A nanobody against bacterial acylphosphatase, mutation by mutation

The starting design was a nanobody that sat against a bacterial acylphosphatase using all three of its CDR loops and part of its framework. The structures and binding effects described here were all computed, and none was measured.

The target sequence: MFARKSRDEVEGGGAAASDAAGGDTRRIHVRFVGQVQGVGFRWTSQRVAFDLGLTGWVRNEPDGSVSMELQGPSEAVATFFTRLLESYRRFPISYTIDSKEDIPPMPGETEFSVRF

The starting nanobody: QVQLQESGGGLVQAGGSLRLSCAASGSTFSPNAMGWYRQAPGKEREFVAAIYIGGSTIYRDSVKGRFTISRDNAKNTVYLQMNSLKPEDTAVYYCLAANFGYSGDFEYWGQGTQVTVSS

Structure prediction before any mutation:
Amino acid sequence: MFARKSRDEVEGGGAAASDAAGGDTRRIHVRFVGQVQGVGFRWTSQRVAFDLGLTGWVRNEPDGSVSMELQGPSEAVATFFTRLLESYRRFPISYTIDSKEDIPPMPGETEFSVRF
Amino acid sequence: QVQLQESGGGLVQAGGSLRLSCAASGSTFSPNAMGWYRQAPGKEREFVAAIYIGGSTIYRDSVKGRFTISRDNAKNTVYLQMNSLKPEDTAVYYCLAANFGYSGDFEYWGQGTQVTVSS
Repeated sequence: MFARKSRDEVEGGGAAASDAAGGDTRRIHVRFVGQVQGVGFRWTSQRVAFDLGLTGWVRNEPDGSVSMELQGPSEAVATFFTRLLESYRRFPISYTIDSKEDIPPMPGETEFSVRF
Repeated sequence: QVQLQESGGGLVQAGGSLRLSCAASGSTFSPNAMGWYRQAPGKEREFVAAIYIGGSTIYRDSVKGRFTISRDNAKNTVYLQMNSLKPEDTAVYYCLAANFGYSGDFEYWGQGTQVTVSS
């Protein structure tokens, strides 16, 4: 649980909004390559991001890769990758992260959306 | 509340074939992925094959080209066609159905069906 004695302990993007204004907000752009389309990857990513209060987006690319931007507290951003792997612990997929870059945070973002 | 029933196991000679079936029953049920694990005596359960609702399949390397997983979504049934069987394929085969995401309580296992491959 990320909330402690928080007065605004809200699941989803609301809890991350106050931390997003702070100095530890991180935004990354990530490209996943491998077996990442047709395996529920965008849907799984959205669920994990929602649970962690992260914002951003995910999209299938025409070349078979998946692109993602992910924003929130640095610890939650790191936890996302662990949780994503746990979602596939029973039915493993094979992928690599082709690129992962820090980018400027986007203030005011409140959701993690699937783009088409 | 969901039950998985495997069938199609048995004894077969090396080089032979078997087709496993796993039917899901209970409440309305449309899992995001279904698949198979197996467990040989004295070993941990290991992944064999899975099929996702979108049709993508994944296989353990040692069974690629010999096993084919397929799914009938209307019947909530998954099949494992096992060809060119080897003694190393001897195991109890377990069906598994799961949704993706954070819902860890949506993970159902069958009771298993024995596959024995004699040399």

Residues are numbered sequentially along each chain, not by an antibody scheme. Much of the binder gathered around one target loop. There, the target's F91 lay among the binder's A33, F47, A50, Y52, L96 and A98, while its neighbour R90 met the binder's Y37, L96, E107 and W109. Elsewhere, CDR2 hydrogen-bonded to target Q35 and Q37, and Y102 in CDR3 rested on R47 in a target helix.

The first design carried E107I in CDR3, and predicted binding was reduced. The glutamate had formed salt bridges with target R89 and R90, which isoleucine cannot do. The variant could not be placed reliably, so the lost charge was only a likely explanation. The start remained the running best.

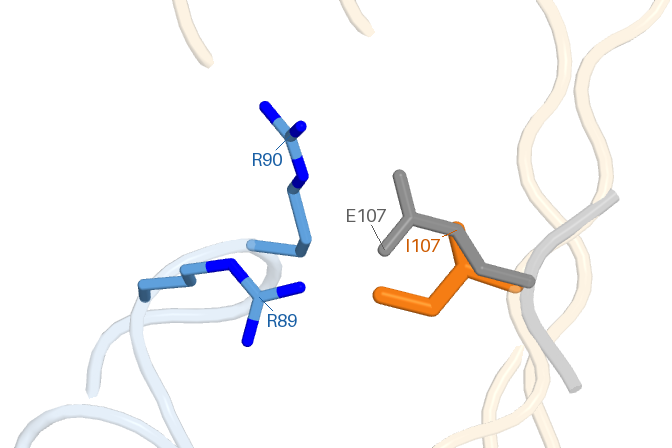
E107I beside target R89 and R90, with the old side chain gray, the new one orange and target residues blue. The close-ups each come from a single predicted structure, whose polar contacts are dashed; the description keeps to bonds found in a majority of the models.

Next came S56T in CDR2 with G101P in CDR3, a pair that outperformed the start in silico and became the running best. Threonine kept the serine's hydrogen bond to the backbone of target Q37 and, with its extra methyl group, also packed against V39. Proline leaned on target R47, which glycine had only grazed. This design alone could not divide the credit.

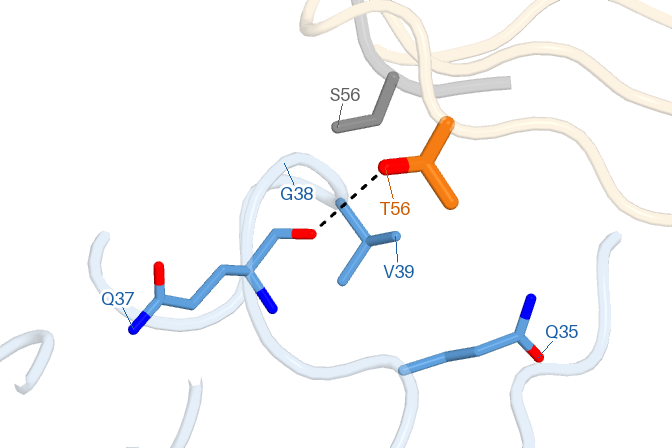
S56T beside target Q35, Q37, G38 and V39.

P101G then restored the glycine, and predicted binding improved again. The proline's packing on target R47 went, while binder F100 traded target G40 for S87, perhaps because a more flexible loop could settle differently. The new running best differed from the start only by S56T, which showed that threonine was favorable by itself.

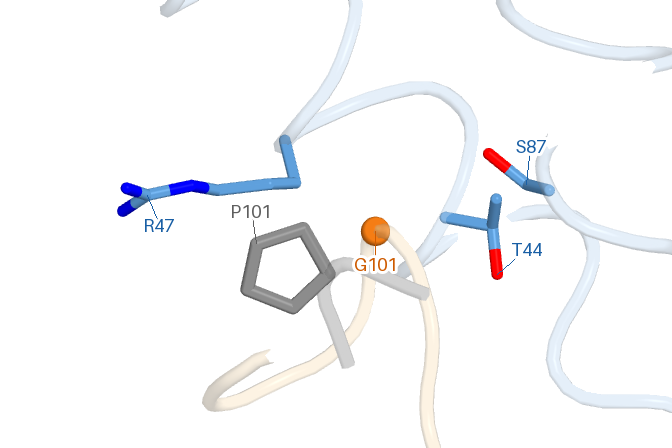
P101G near target T44, R47 and S87.

Y52F, in CDR2, was expected to enhance affinity and was carried forward. Removing the hydroxyl cost a hydrogen bond to the backbone of target F91, but the ring stayed against target V39, F91 and I93, and binder F100 now reached F91 too. Burying a hydroxyl in this hydrophobic patch may have cost more than its hydrogen bond repaid.

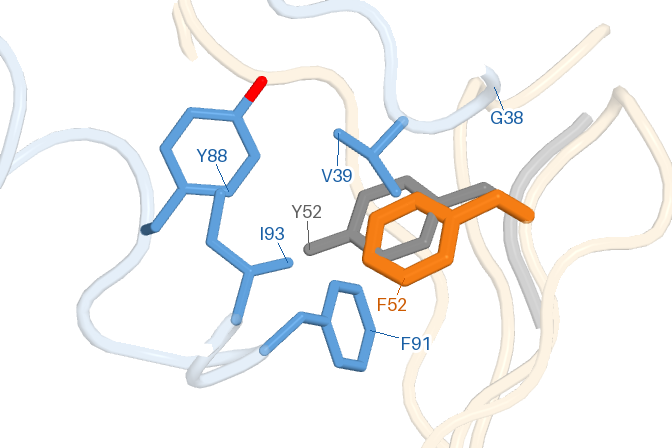
Y52F among target G38, V39, Y88, F91 and I93.

With E107W, predicted binding was greatly reduced, and the glutamate stayed. Tryptophan lay against target R89, but the salt bridges to R89 and R90 were gone, as was the packing of binder I58 on target F91. A large aromatic surface was apparently no substitute for a negative charge beside these arginines.

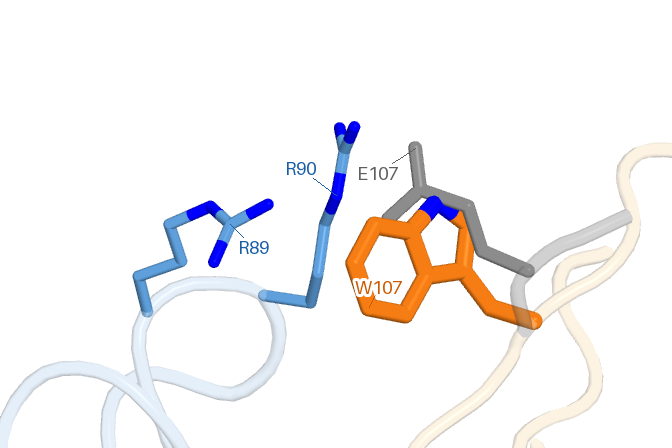
E107W beside target R89 and R90.

The CDR2 mutation I58A underperformed the running best in silico by a wide margin. Isoleucine had covered target F91 and P92, whereas alanine only brushed Q35 and P92. The short side chain probably left that hydrophobic stretch of the loop poorly covered.

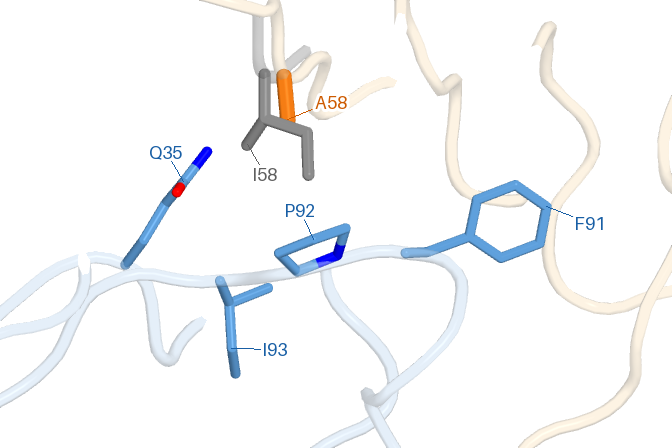
I58A near target Q35, F91, P92 and I93.

Another design combined I58Y with S103W in CDR3, and it was expected to reduce affinity sharply. Tyrosine met target Q35 and P92 but not F91, and binder F100 also lost F91. Tryptophan reached target G40, where serine had merely skimmed R47. Poorer packing around F91 was a plausible cause, though neither mutation could be blamed alone.

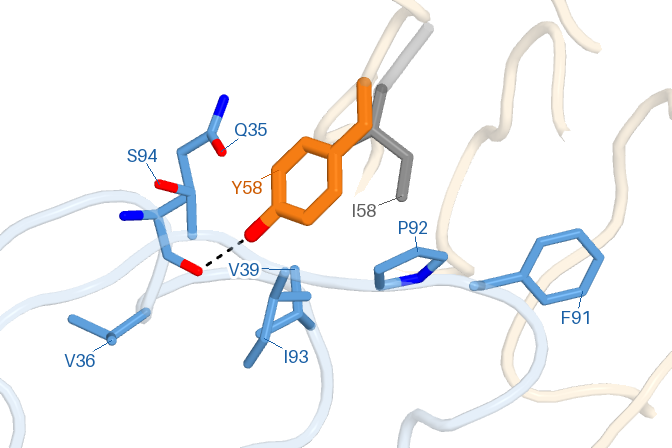
I58Y with nearby target residues, including Q35, F91 and P92.

Pairing A33W in CDR1 with G101W reduced predicted binding. Binder W33 extended beyond the alanine's contact with target F91 to V39 and Y88, and binder W101 settled on target G40, W43 and T44. Meanwhile, binder F52 left target F91 and I93 for G40. The added bulk may therefore have displaced more useful packing than it supplied.

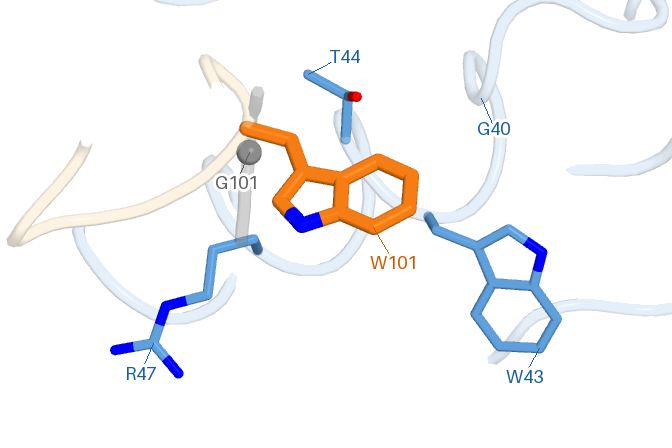
G101W beside target G40, W43, T44 and R47.

S103E left predicted binding essentially unchanged and was not kept. Serine had been at the edge of contact with target R47, and glutamate found no lasting partner. Simply putting an acid in the neighbourhood of an arginine did not produce a salt bridge.

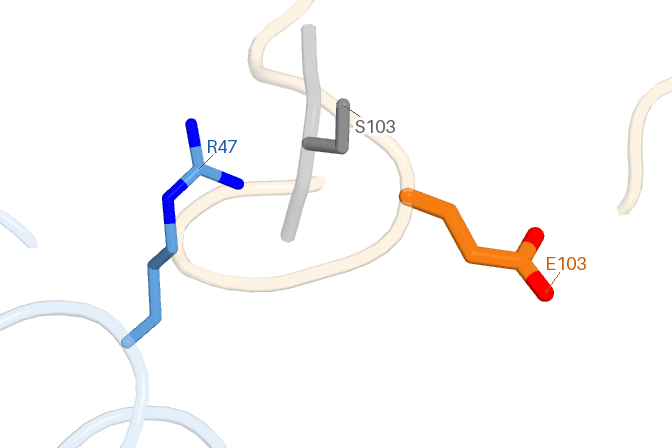
S103E near target R47.

T56S together with L96A in CDR3 greatly underperformed in silico. In the running best, T56 had packed against target V39, and L96 against target R90 and F91. Both mutations trimmed away nonpolar surface, but the modelled complex was too uncertain to show what became of those contacts.

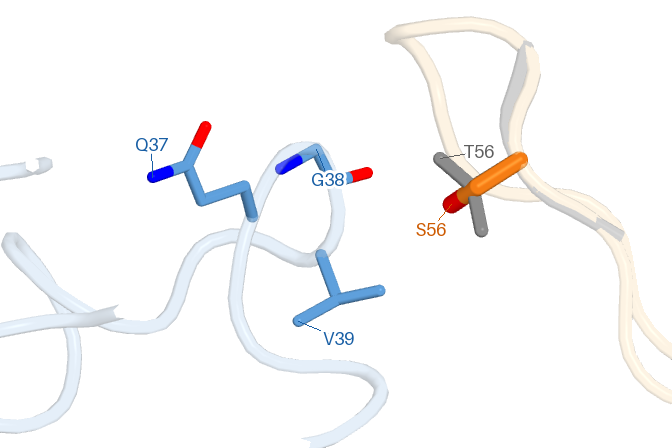
T56S, overlaid on the earlier pose, beside target Q37, G38 and V39.

For A33F with G101K, predicted binding was also far lower, and no dependable arrangement emerged. The small A33 had sat directly on target F91, while G101 had lightly touched the target's W43, T44 and R47. Crowding at binder position 33 would fit both this result and the tryptophan design, but each also changed position 101.

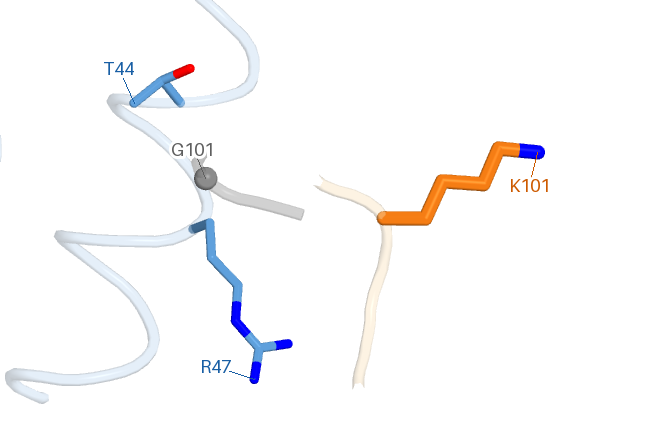
G101K, overlaid on the earlier pose, near target T44 and R47.

G101Q on its own made no appreciable difference to predicted binding, so glycine was retained. Glutamine made only glancing contact with target R47. Binder F100 lost its packing on target F91, which suggested that this particular contact was dispensable.

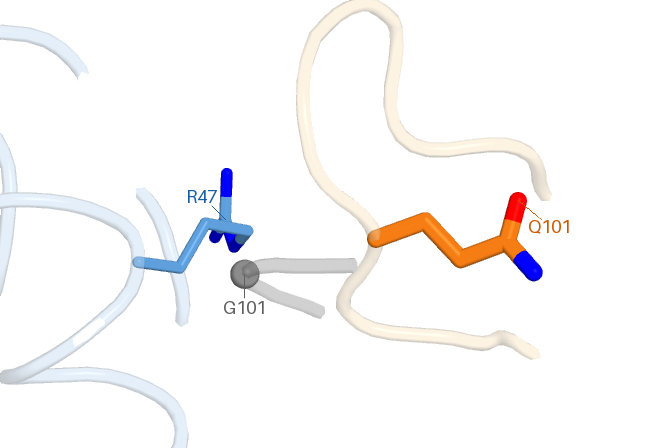
G101Q near target R47, with the earlier binder overlaid on the new pose.

The combination of F52Y and S103F was expected to reduce affinity. Tyrosine regained its hydrogen bond to the backbone of target F91, while F103 found nothing steady to hold. Target F91 gained binder Y37 and lost F100, and binder E107 lost its salt bridge to target R89. The result agreed with the earlier preference for F52, although S103F may have contributed.

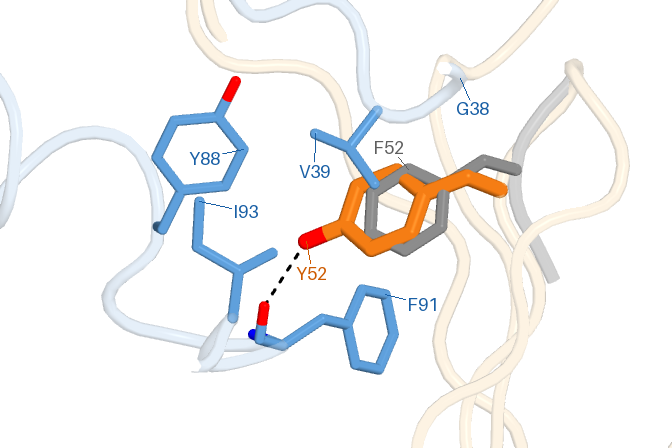
F52Y among target G38, V39, Y88, F91 and I93.

L96A was then tried alone, and predicted binding was greatly reduced. The leucine had lain against target R90 and F91, and without it the nanobody had no well-defined placement. Alanine was probably too short to support that loop. This mutation was enough to account for the earlier result with T56S, whose own effect there remained unresolved.

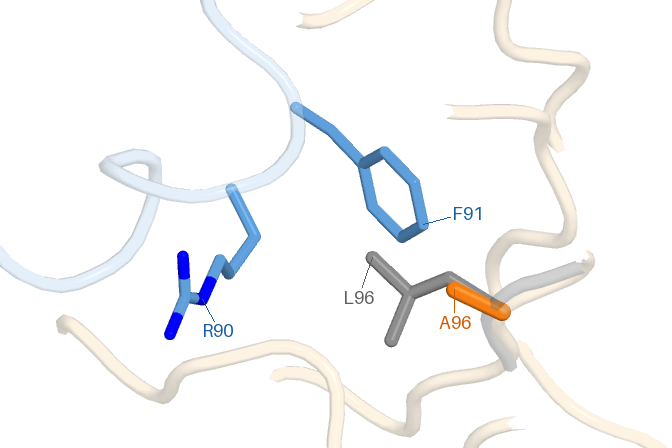
L96A, overlaid on the earlier pose, beside target R90 and F91.

In CDR1, N32D improved predicted binding and joined the running best. Asparagine had lacked a stable target contact, but the similarly sized aspartate formed a salt bridge with target R47. CDR3 engaged further as well: F100 packed on target T44, and the backbones of F100 and G101 hydrogen-bonded to target R47 and S87, respectively. The new charge may have held the arginine where CDR3 could use it.

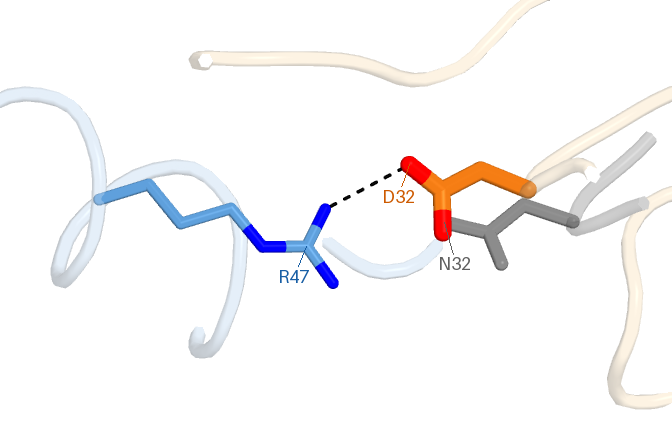
N32D beside target R47.

Y102D, in CDR3, underperformed that design in silico. Tyrosine had both packed against target R47 and hydrogen-bonded to it, whereas aspartate scarcely reached it. The binder shifted, and its D32 lost the salt bridge, its F100 left target T44, and its G101 lost the bond to target S87. The ring seemed to support this network in a way that another acid could not.

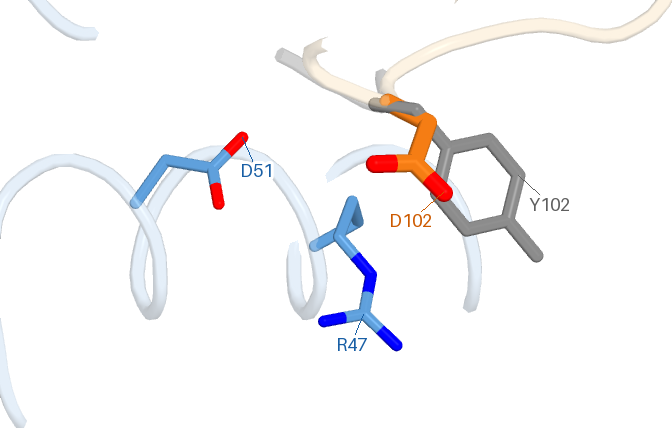
Y102D near target R47 and D51.

The best design overall thus carried N32D, Y52F and S56T. It far outperformed the start in silico, although confidence in its modelled interface was only moderate.

Its sequence: QVQLQESGGGLVQAGGSLRLSCAASGSTFSPDAMGWYRQAPGKEREFVAAIFIGGTTIYRDSVKGRFTISRDNAKNTVYLQMNSLKPEDTAVYYCLAANFGYSGDFEYWGQGTQVTVSS

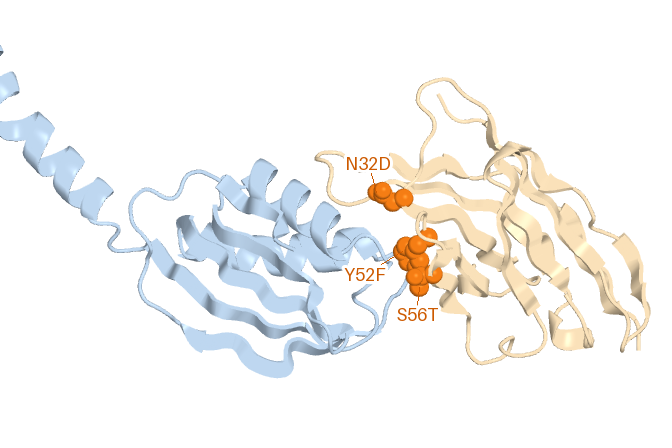
The whole complex, with the target pale blue, the binder pale orange and the side chains from N32D, Y52F and S56T as orange spheres.

So what did this target want from a binder? The predictions favored a close hydrophobic fit around target F91 and its neighbours, supplied by binder L96, I58 and a phenylalanine at 52, with threonine at 56 against target V39. They favored acids where salt bridges could actually form: binder E107 facing target R89 and R90, and binder D32 facing target R47, with the binder's Y102 alongside.

The changes to avoid, by these predictions, were shortening binder L96 or I58 to alanine, making position 107 hydrophobic and exchanging Y102 for aspartate. Aromatic residues at binder positions 33, 58 and 103 also looked unfavorable, though they were tested only alongside other mutations. Glutamine at 101 and glutamate at 103 were tolerated, but without a firm partner on the target they brought no predicted gain.